# Editing a minibinder against a mycobacterial kinase

The target is a serine/threonine protein kinase from Mycobacterium colombiense.

Target sequence: MQGALRYYATMMMETNNPRTPTEAGQAVVAYRDAAAAQAQLEKIQAIWHQCANSAMTLLPAPDKKGNVAVALTVMAPVDAGGGISTIEVIAQQLSPRLGTYRAIAAKNNVLVDVMILMAETRGRGPQSALDITNFILNKIPG

Starting binder: LKFIVEDENGIKKDGREVLEELVEEIEEVEEKLDDDDDDDEYKLYIYIMLVLKYLWFYQIFFV

A model of the two together, with the target as the first chain:
Amino acid sequence: MQGALRYYATMMMETNNPRTPTEAGQAVVAYRDAAAAQAQLEKIQAIWHQCANSAMTLLPAPDKKGNVAVALTVMAPVDAGGGISTIEVIAQQLSPRLGTYRAIAAKNNVLVDVMILMAETRGRGPQSALDITNFILNKIPG
Amino acid sequence: LKFIVEDENGIKKDGREVLEELVEEIEEVEEKLDDDDDDDEYKLYIYIMLVLKYLWFYQIFFV
């Protein structure tokens, strides 16, 4: 993280369905100035666009017995309005599938990065990520 | 630079500690996946969740 001065992150787990727990992560990263935060946002957005509509396989370490590759589908990033970009990354090997729903934005000298891990639903993952991101952005001056 | 991660109990951890703990949890679950006695999708769900959580923290700290 170039130019970052401070990181603060939280993770929360929800186990309403103990077979498919949900996690939410929230990170705020403070930079020296707004230009640095904006530059990091644009760097991440560019990476997301480069990987859009692709399939990825995360390979396990070759010396482990429990070698399980993780197959991912990376969706196209979405401009969700309000300066927020979102993306969905879906793990393919499960029924129901496990989704990663991220939202990023910059305001003032702060980058906000929210991640929701949940079993795939009819769009609740993206909405949850947006709701949390907007909540955090409303607390940042400017 | 300070890397502060706060868990759900309000306990503050260094971001490096969080990544190390995640690696240990991932390795522990990997060993259970190798065991064919009582495989279910729950173990795989937890494994993939931990891997994706690790990647999110890694990206925050190193990208």

All structures and binding effects described here are computed predictions, not measurements.

## The helices and the pairing strand

The starting binder is the first baseline. Its L33 touches target V68, and its I48 sits against target V70, Q93, L94 and L98. How does L33Y/I48W fare?

Result: The variant scores below the baseline, with no reliable bound structure. The larger rings may not fit, though neither edit can be blamed alone.

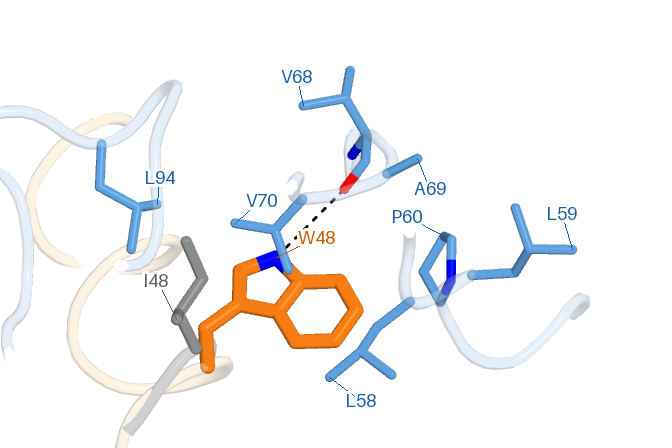
I48W near target V70 and L94, with the old side chain gray, the new one orange and target residues blue. Here and below, any dashes link polar atoms that lie close in one sampled model; the text goes by what most predictions agree on, which may be fewer bonds.

Binder K53 touches target M11 and forms a salt bridge with E23. Binder W56 lies among target residues including M11, R102 and M115, hydrogen-bonding to D113. What does K53I/W56E do?

Result: Predicted affinity decreases sharply, and the binder cannot be placed reliably. Likely causes are losing the salt bridge and broad ring, and putting a negative charge near target D113.

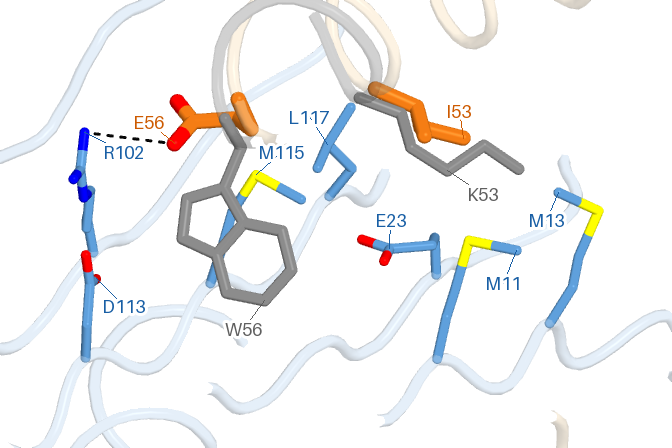
W56E and K53I near target M11, E23, R102 and D113.

Binder D40 makes no lasting contact, while E41 grazes target L94 and S95. Does D40S/E41S matter?

Result: The pair is predicted to be neutral and is not kept. Binder S40 remains free and S41 grazes target R19 and L94, suggesting that both positions are peripheral.

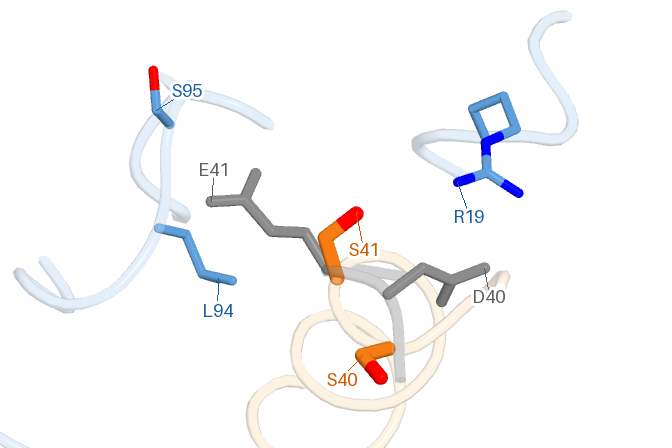
E41S and D40S with target R19, L94 and S95.

Binder V5 rests on target A9, and binder I48 on the patch around target L94. What follows from V5F/I48L?

Result: Predicted affinity is about unchanged, so the baseline stays. F5 also reaches target T10 and M11, while L48 retains only target V70 and L94. Gain and loss may cancel.

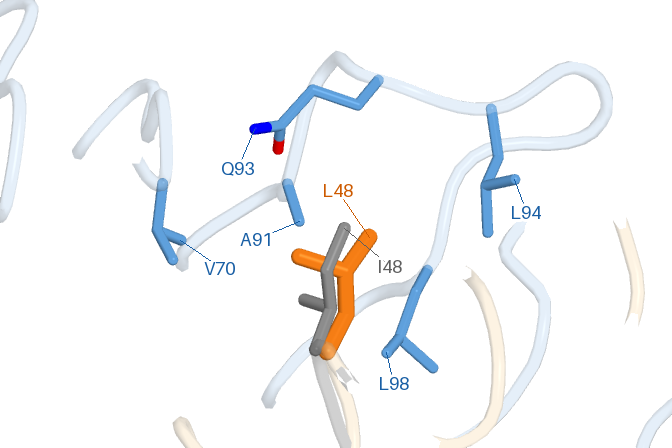
I48L near target V70, Q93, L94 and L98.

Binder L44 touches target L94, and binder K53 pairs with target E23. How does L44Y/K53N compare?

Result: It is expected to hurt, and no dependable complex emerges. Asparagine cannot form the salt bridge, a plausible cost, but the bulkier tyrosine may contribute.

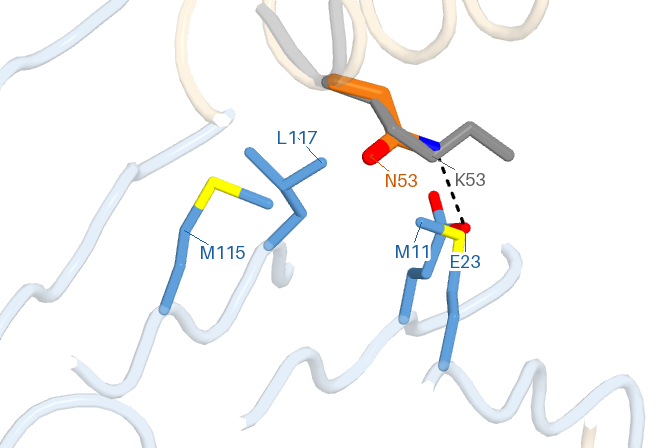
K53N near target M11 and E23.

Binder D7 has no stable partner, and L33 contacts target V68. What is the effect of D7G/L33I?

Result: The variant scores level with the baseline and is set aside. I33 still meets target V68, so a similar aliphatic group seems adequate, despite some contacts lost elsewhere.

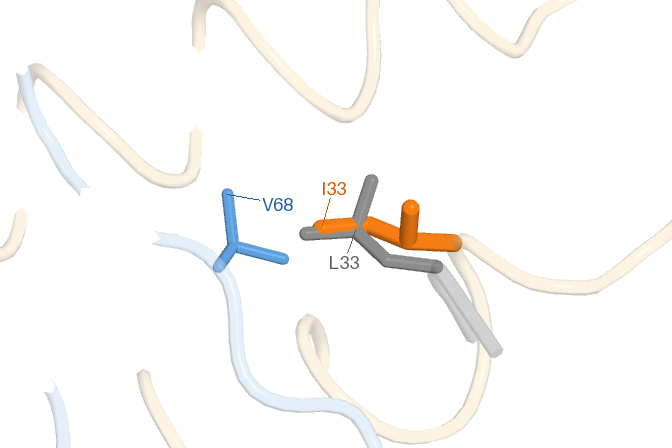
L33I beside target V68.

## Around the target's first strand

Binder F3 lies against target Y7, and binder F57 against target M11. What happens with F3Q/F57Q?

Result: Predicted affinity decreases. Q3 loses steady contact, and although Q57's backbone bonds to target Y7, the binder shifts and loses strand-pairing hydrogen bonds to target Y7 and A9. One or both rings probably help hold the strand in place.

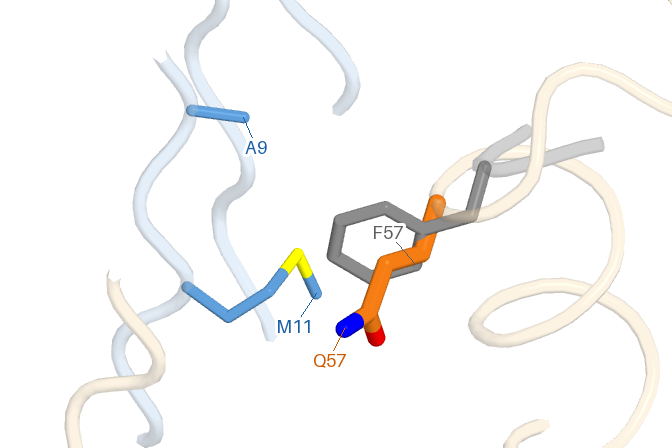
F57Q near target A9 and M11.

Binder V5 contacts target A9, while binder Q59 hydrogen-bonds to target R102. How does V5W/Q59W fare?

Result: It is predicted to be deleterious. W5 spans target A9 to M11, and binder W59 meets target I44, I47, R102 and D113. However, binder W56 loses packing against target D113, and binder Y45 its bond to target A119. The added bulk may disturb existing contacts.

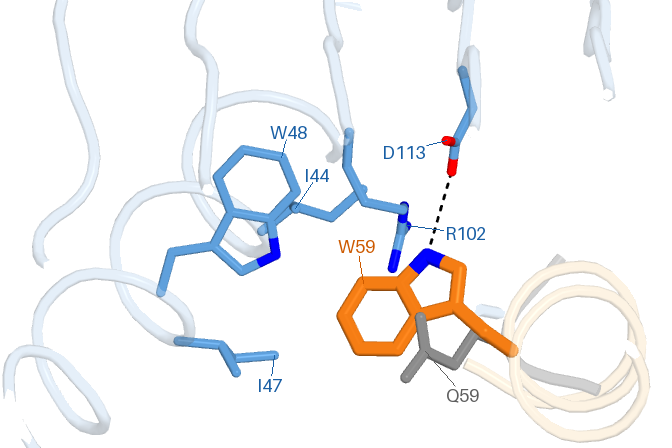
Q59W near target I44, I47, R102 and D113.

Binder D34 touches target K65, and binder F57 touches target M11. What does D34E/F57L do?

Result: Predicted affinity increases, and this becomes the baseline. E34 hydrogen-bonds to the backbone of target G66. Binder L57 only brushes target A9 and M11, but binder E6 gains a backbone bond to M11. Glutamate's reach, or room for longer strand pairing, could explain the gain.

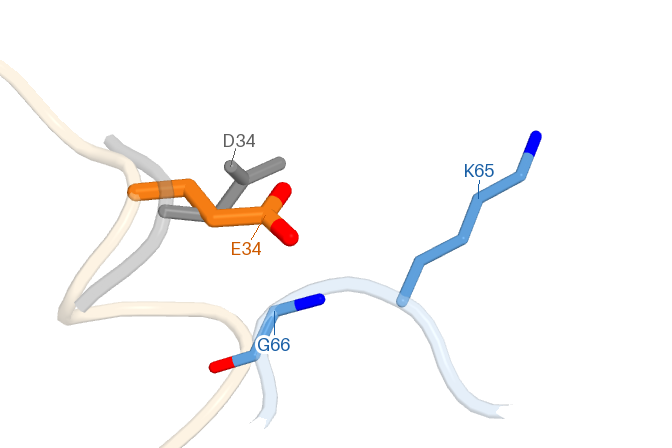
D34E near target K65 and G66.

## The binder's termini

Binder L1 now contacts target L5 and Y7, while binder D7 grazes target M11. How does L1Y/D7W compare?

Result: It scores below the baseline. W7 settles on target M11, but binder Y1 finds no stable partner, and binder I4 loses its bond to target Y7 and its packing against Y8. Large rings at the strand's ends may disrupt pairing.

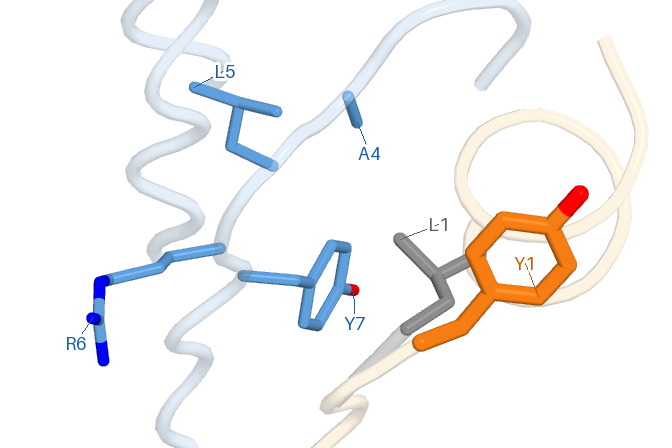
L1Y near target A4, L5, R6 and Y7.

Binder K2 pairs backbones with target Y7, and binder V63's backbone bonds to target Q40 and K43. What follows from K2E/V63N?

Result: The pair is expected to help and is carried forward. E2 adds a salt bridge to target R6 and a backbone bond to L5, while binder N63 bonds through its backbone to target Q2 and Q40. Charge complementarity is a likely reason, though the edits are not separated.

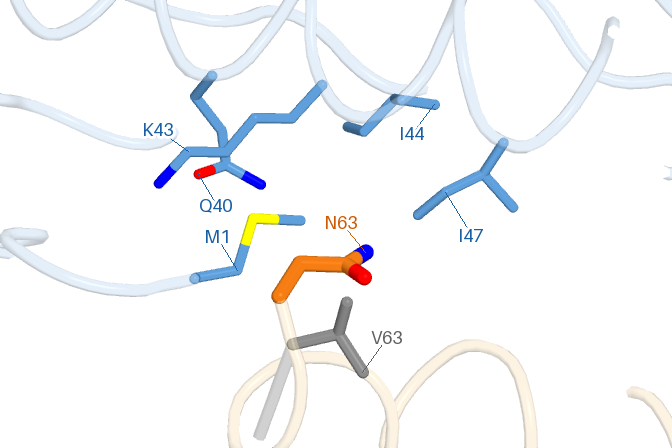
V63N near target M1, Q40 and K43.

## The helices' flanking contacts

Binder E34 rests on target G66, and binder E41 brushes target L94 and S95. Does E34W/E41D matter?

Result: It is predicted to be neutral and is not adopted. W34 contacts target K65 and G66, and binder D41 grazes target L94. This edge apparently tolerates bulk without rewarding it.

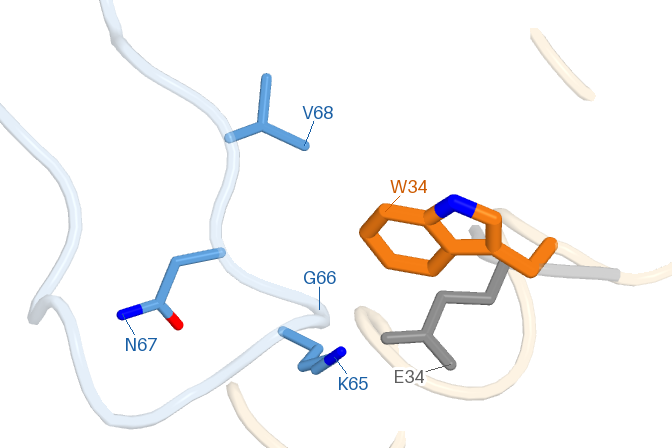
E34W near target K65 and G66.

Binder E27 forms a salt bridge with target K64. Binder Y45 contacts target T20, P21, L94 and L98, hydrogen-bonding to the backbones of P21 and A119. What does E27D/Y45F do?

Result: Predicted affinity holds about steady, and the baseline stays. The salt bridge and hydroxyl bonds vanish, but F45 keeps the packing, suggesting that the ring matters more.

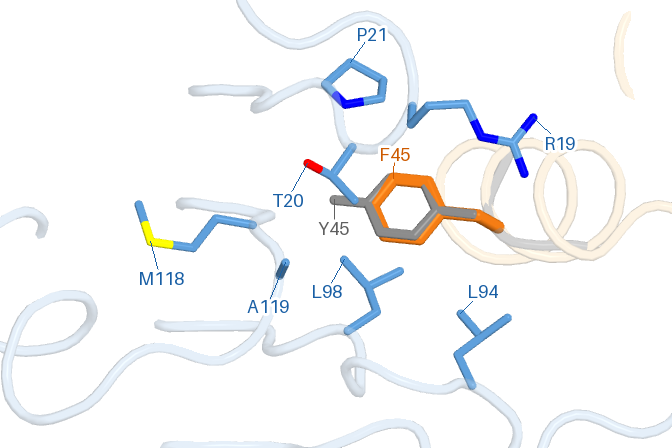
Y45F near target T20, P21, L94, L98 and A119.

Binder D39 forms a salt bridge with target R19. Binder Q59 touches target M1 and bonds to R102 and D113. How does D39N/Q59W fare?

Result: These edits are expected to hurt. N39 loses contact, and W59 rests on target I44 and R102 without the hydrogen bonds. Either loss could matter, though Q59W also features in an earlier decline.

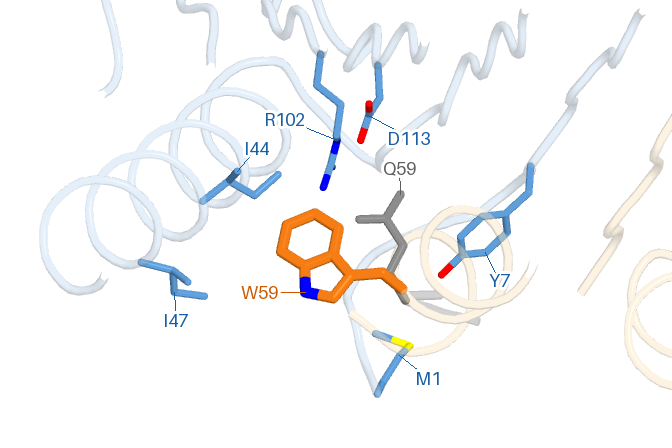
Q59W near target M1, I44, R102 and D113.

Binder Y45 and I46 both touch target P21, with the ring also reaching T20, L94 and L98. What happens with Y45L/I46M?

Result: The variant scores below the baseline. L45 loses target T20 and the hydrogen bonds, binder M46 has no lasting contact, and salt bridges to target K64 and R19 disappear. The helix probably seats less well.

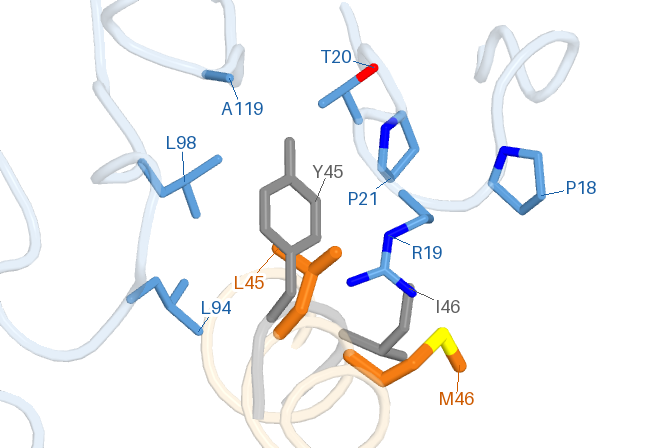
Y45L and I46M near target T20, P21 and L94.

Binder Y45 spans target T20, P21, L94 and L98, and binder K53 pairs with target E23. What about Y45T/K53N?

Result: Predicted affinity decreases. T45 reaches only target P21 and L94, while binder N53 keeps target M11 but swaps the E23 salt bridge for a hydrogen bond. Reduced packing and lost charge pairing may both contribute.

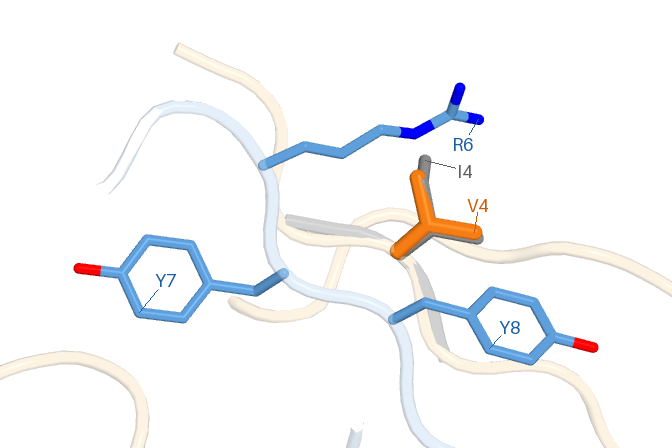
Y45T near target T20, P21, L94 and L98.

## The strand and the interface rim

Binder I4 pairs with target Y7 and A9 and touches Y8. Binder E8 bonds to the backbones of target M11 and M13 and touches M12. How does I4V/E8K compare?

Result: It is predicted to be deleterious. V4 keeps its partners, whereas K8 merely brushes target M11, making E8K the likelier cause.

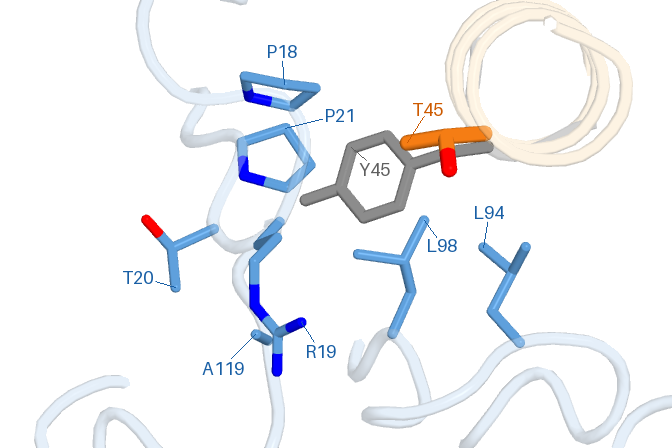
I4V near target R6, Y7 and Y8.

Binder L1 contacts target A4, L5 and R6, while binder E30 grazes target K64 and N67. What does L1V/E30K do?

Result: The variant scores above the baseline and replaces it. V1 rests on target Y7, as binder F61 does again, and binder V51 gains target P60. Binder K30 only skims the target loop around K64. Subtle repacking is possible, but the contacts offer no clear explanation.

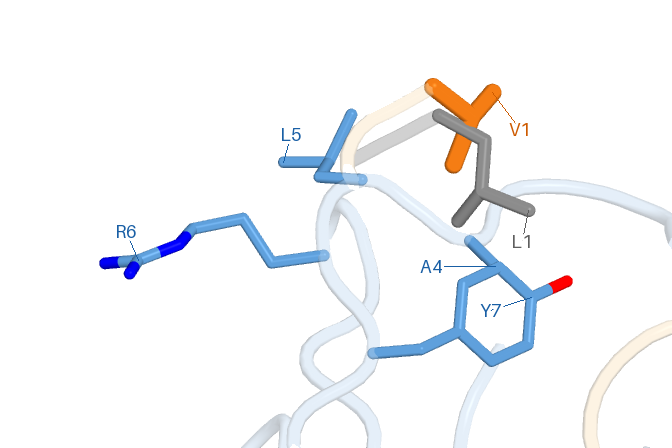
L1V near target A4, L5, R6 and Y7.

## The whole interface

The best design carries L1V/K2E/E30K/D34E/F57L/V63N. It scores far above the start, with a confidently predicted interface.

Final binder: VEFIVEDENGIKKDGREVLEELVEEIEEVKEKLEDDDDDDEYKLYIYIMLVLKYLWLYQIFFN

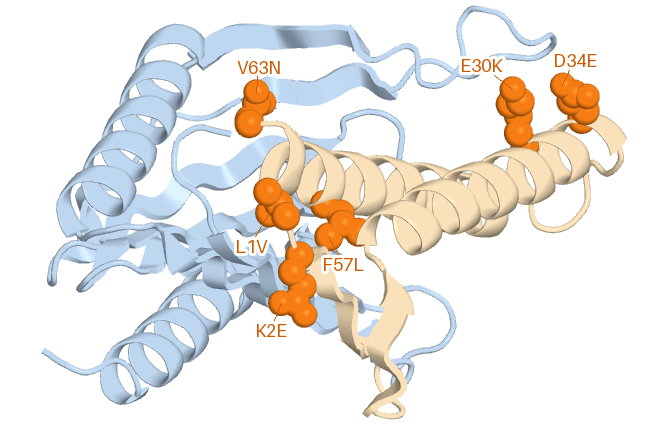
The final complex, with the target pale blue, the binder pale orange and side chains that differ from the start as orange spheres.

The predictions favor a binder strand paired with target Y7, A9 and M11. In the best design, acidic E2 faces target R6, aromatic F3 covers target Y7, and E8 reaches the backbone of target M13.

They also favor a largely hydrophobic helix. Binder position 45 suits an aromatic ring, tyrosine or phenylalanine, between target P21 and L94, and position 48 suits an aliphatic group near target V70. Binder W56 supplies broad packing and a hydrogen bond to target D113. Around this core, binder D39, K53 and Q59 provide polar partners for target R19, E23 and R102, respectively.

Since every variant pairs two edits, single-position lessons remain inferences. The predictions argue against removing the binder's rings at 3, 45 or 56, removing or reversing its charges at 8, 39 or 53, and adding large aromatics at 1, 48 or 59. Extra bulk appears to offer little, and the favored edits adjust the margins while preserving strand pairing and the helical core.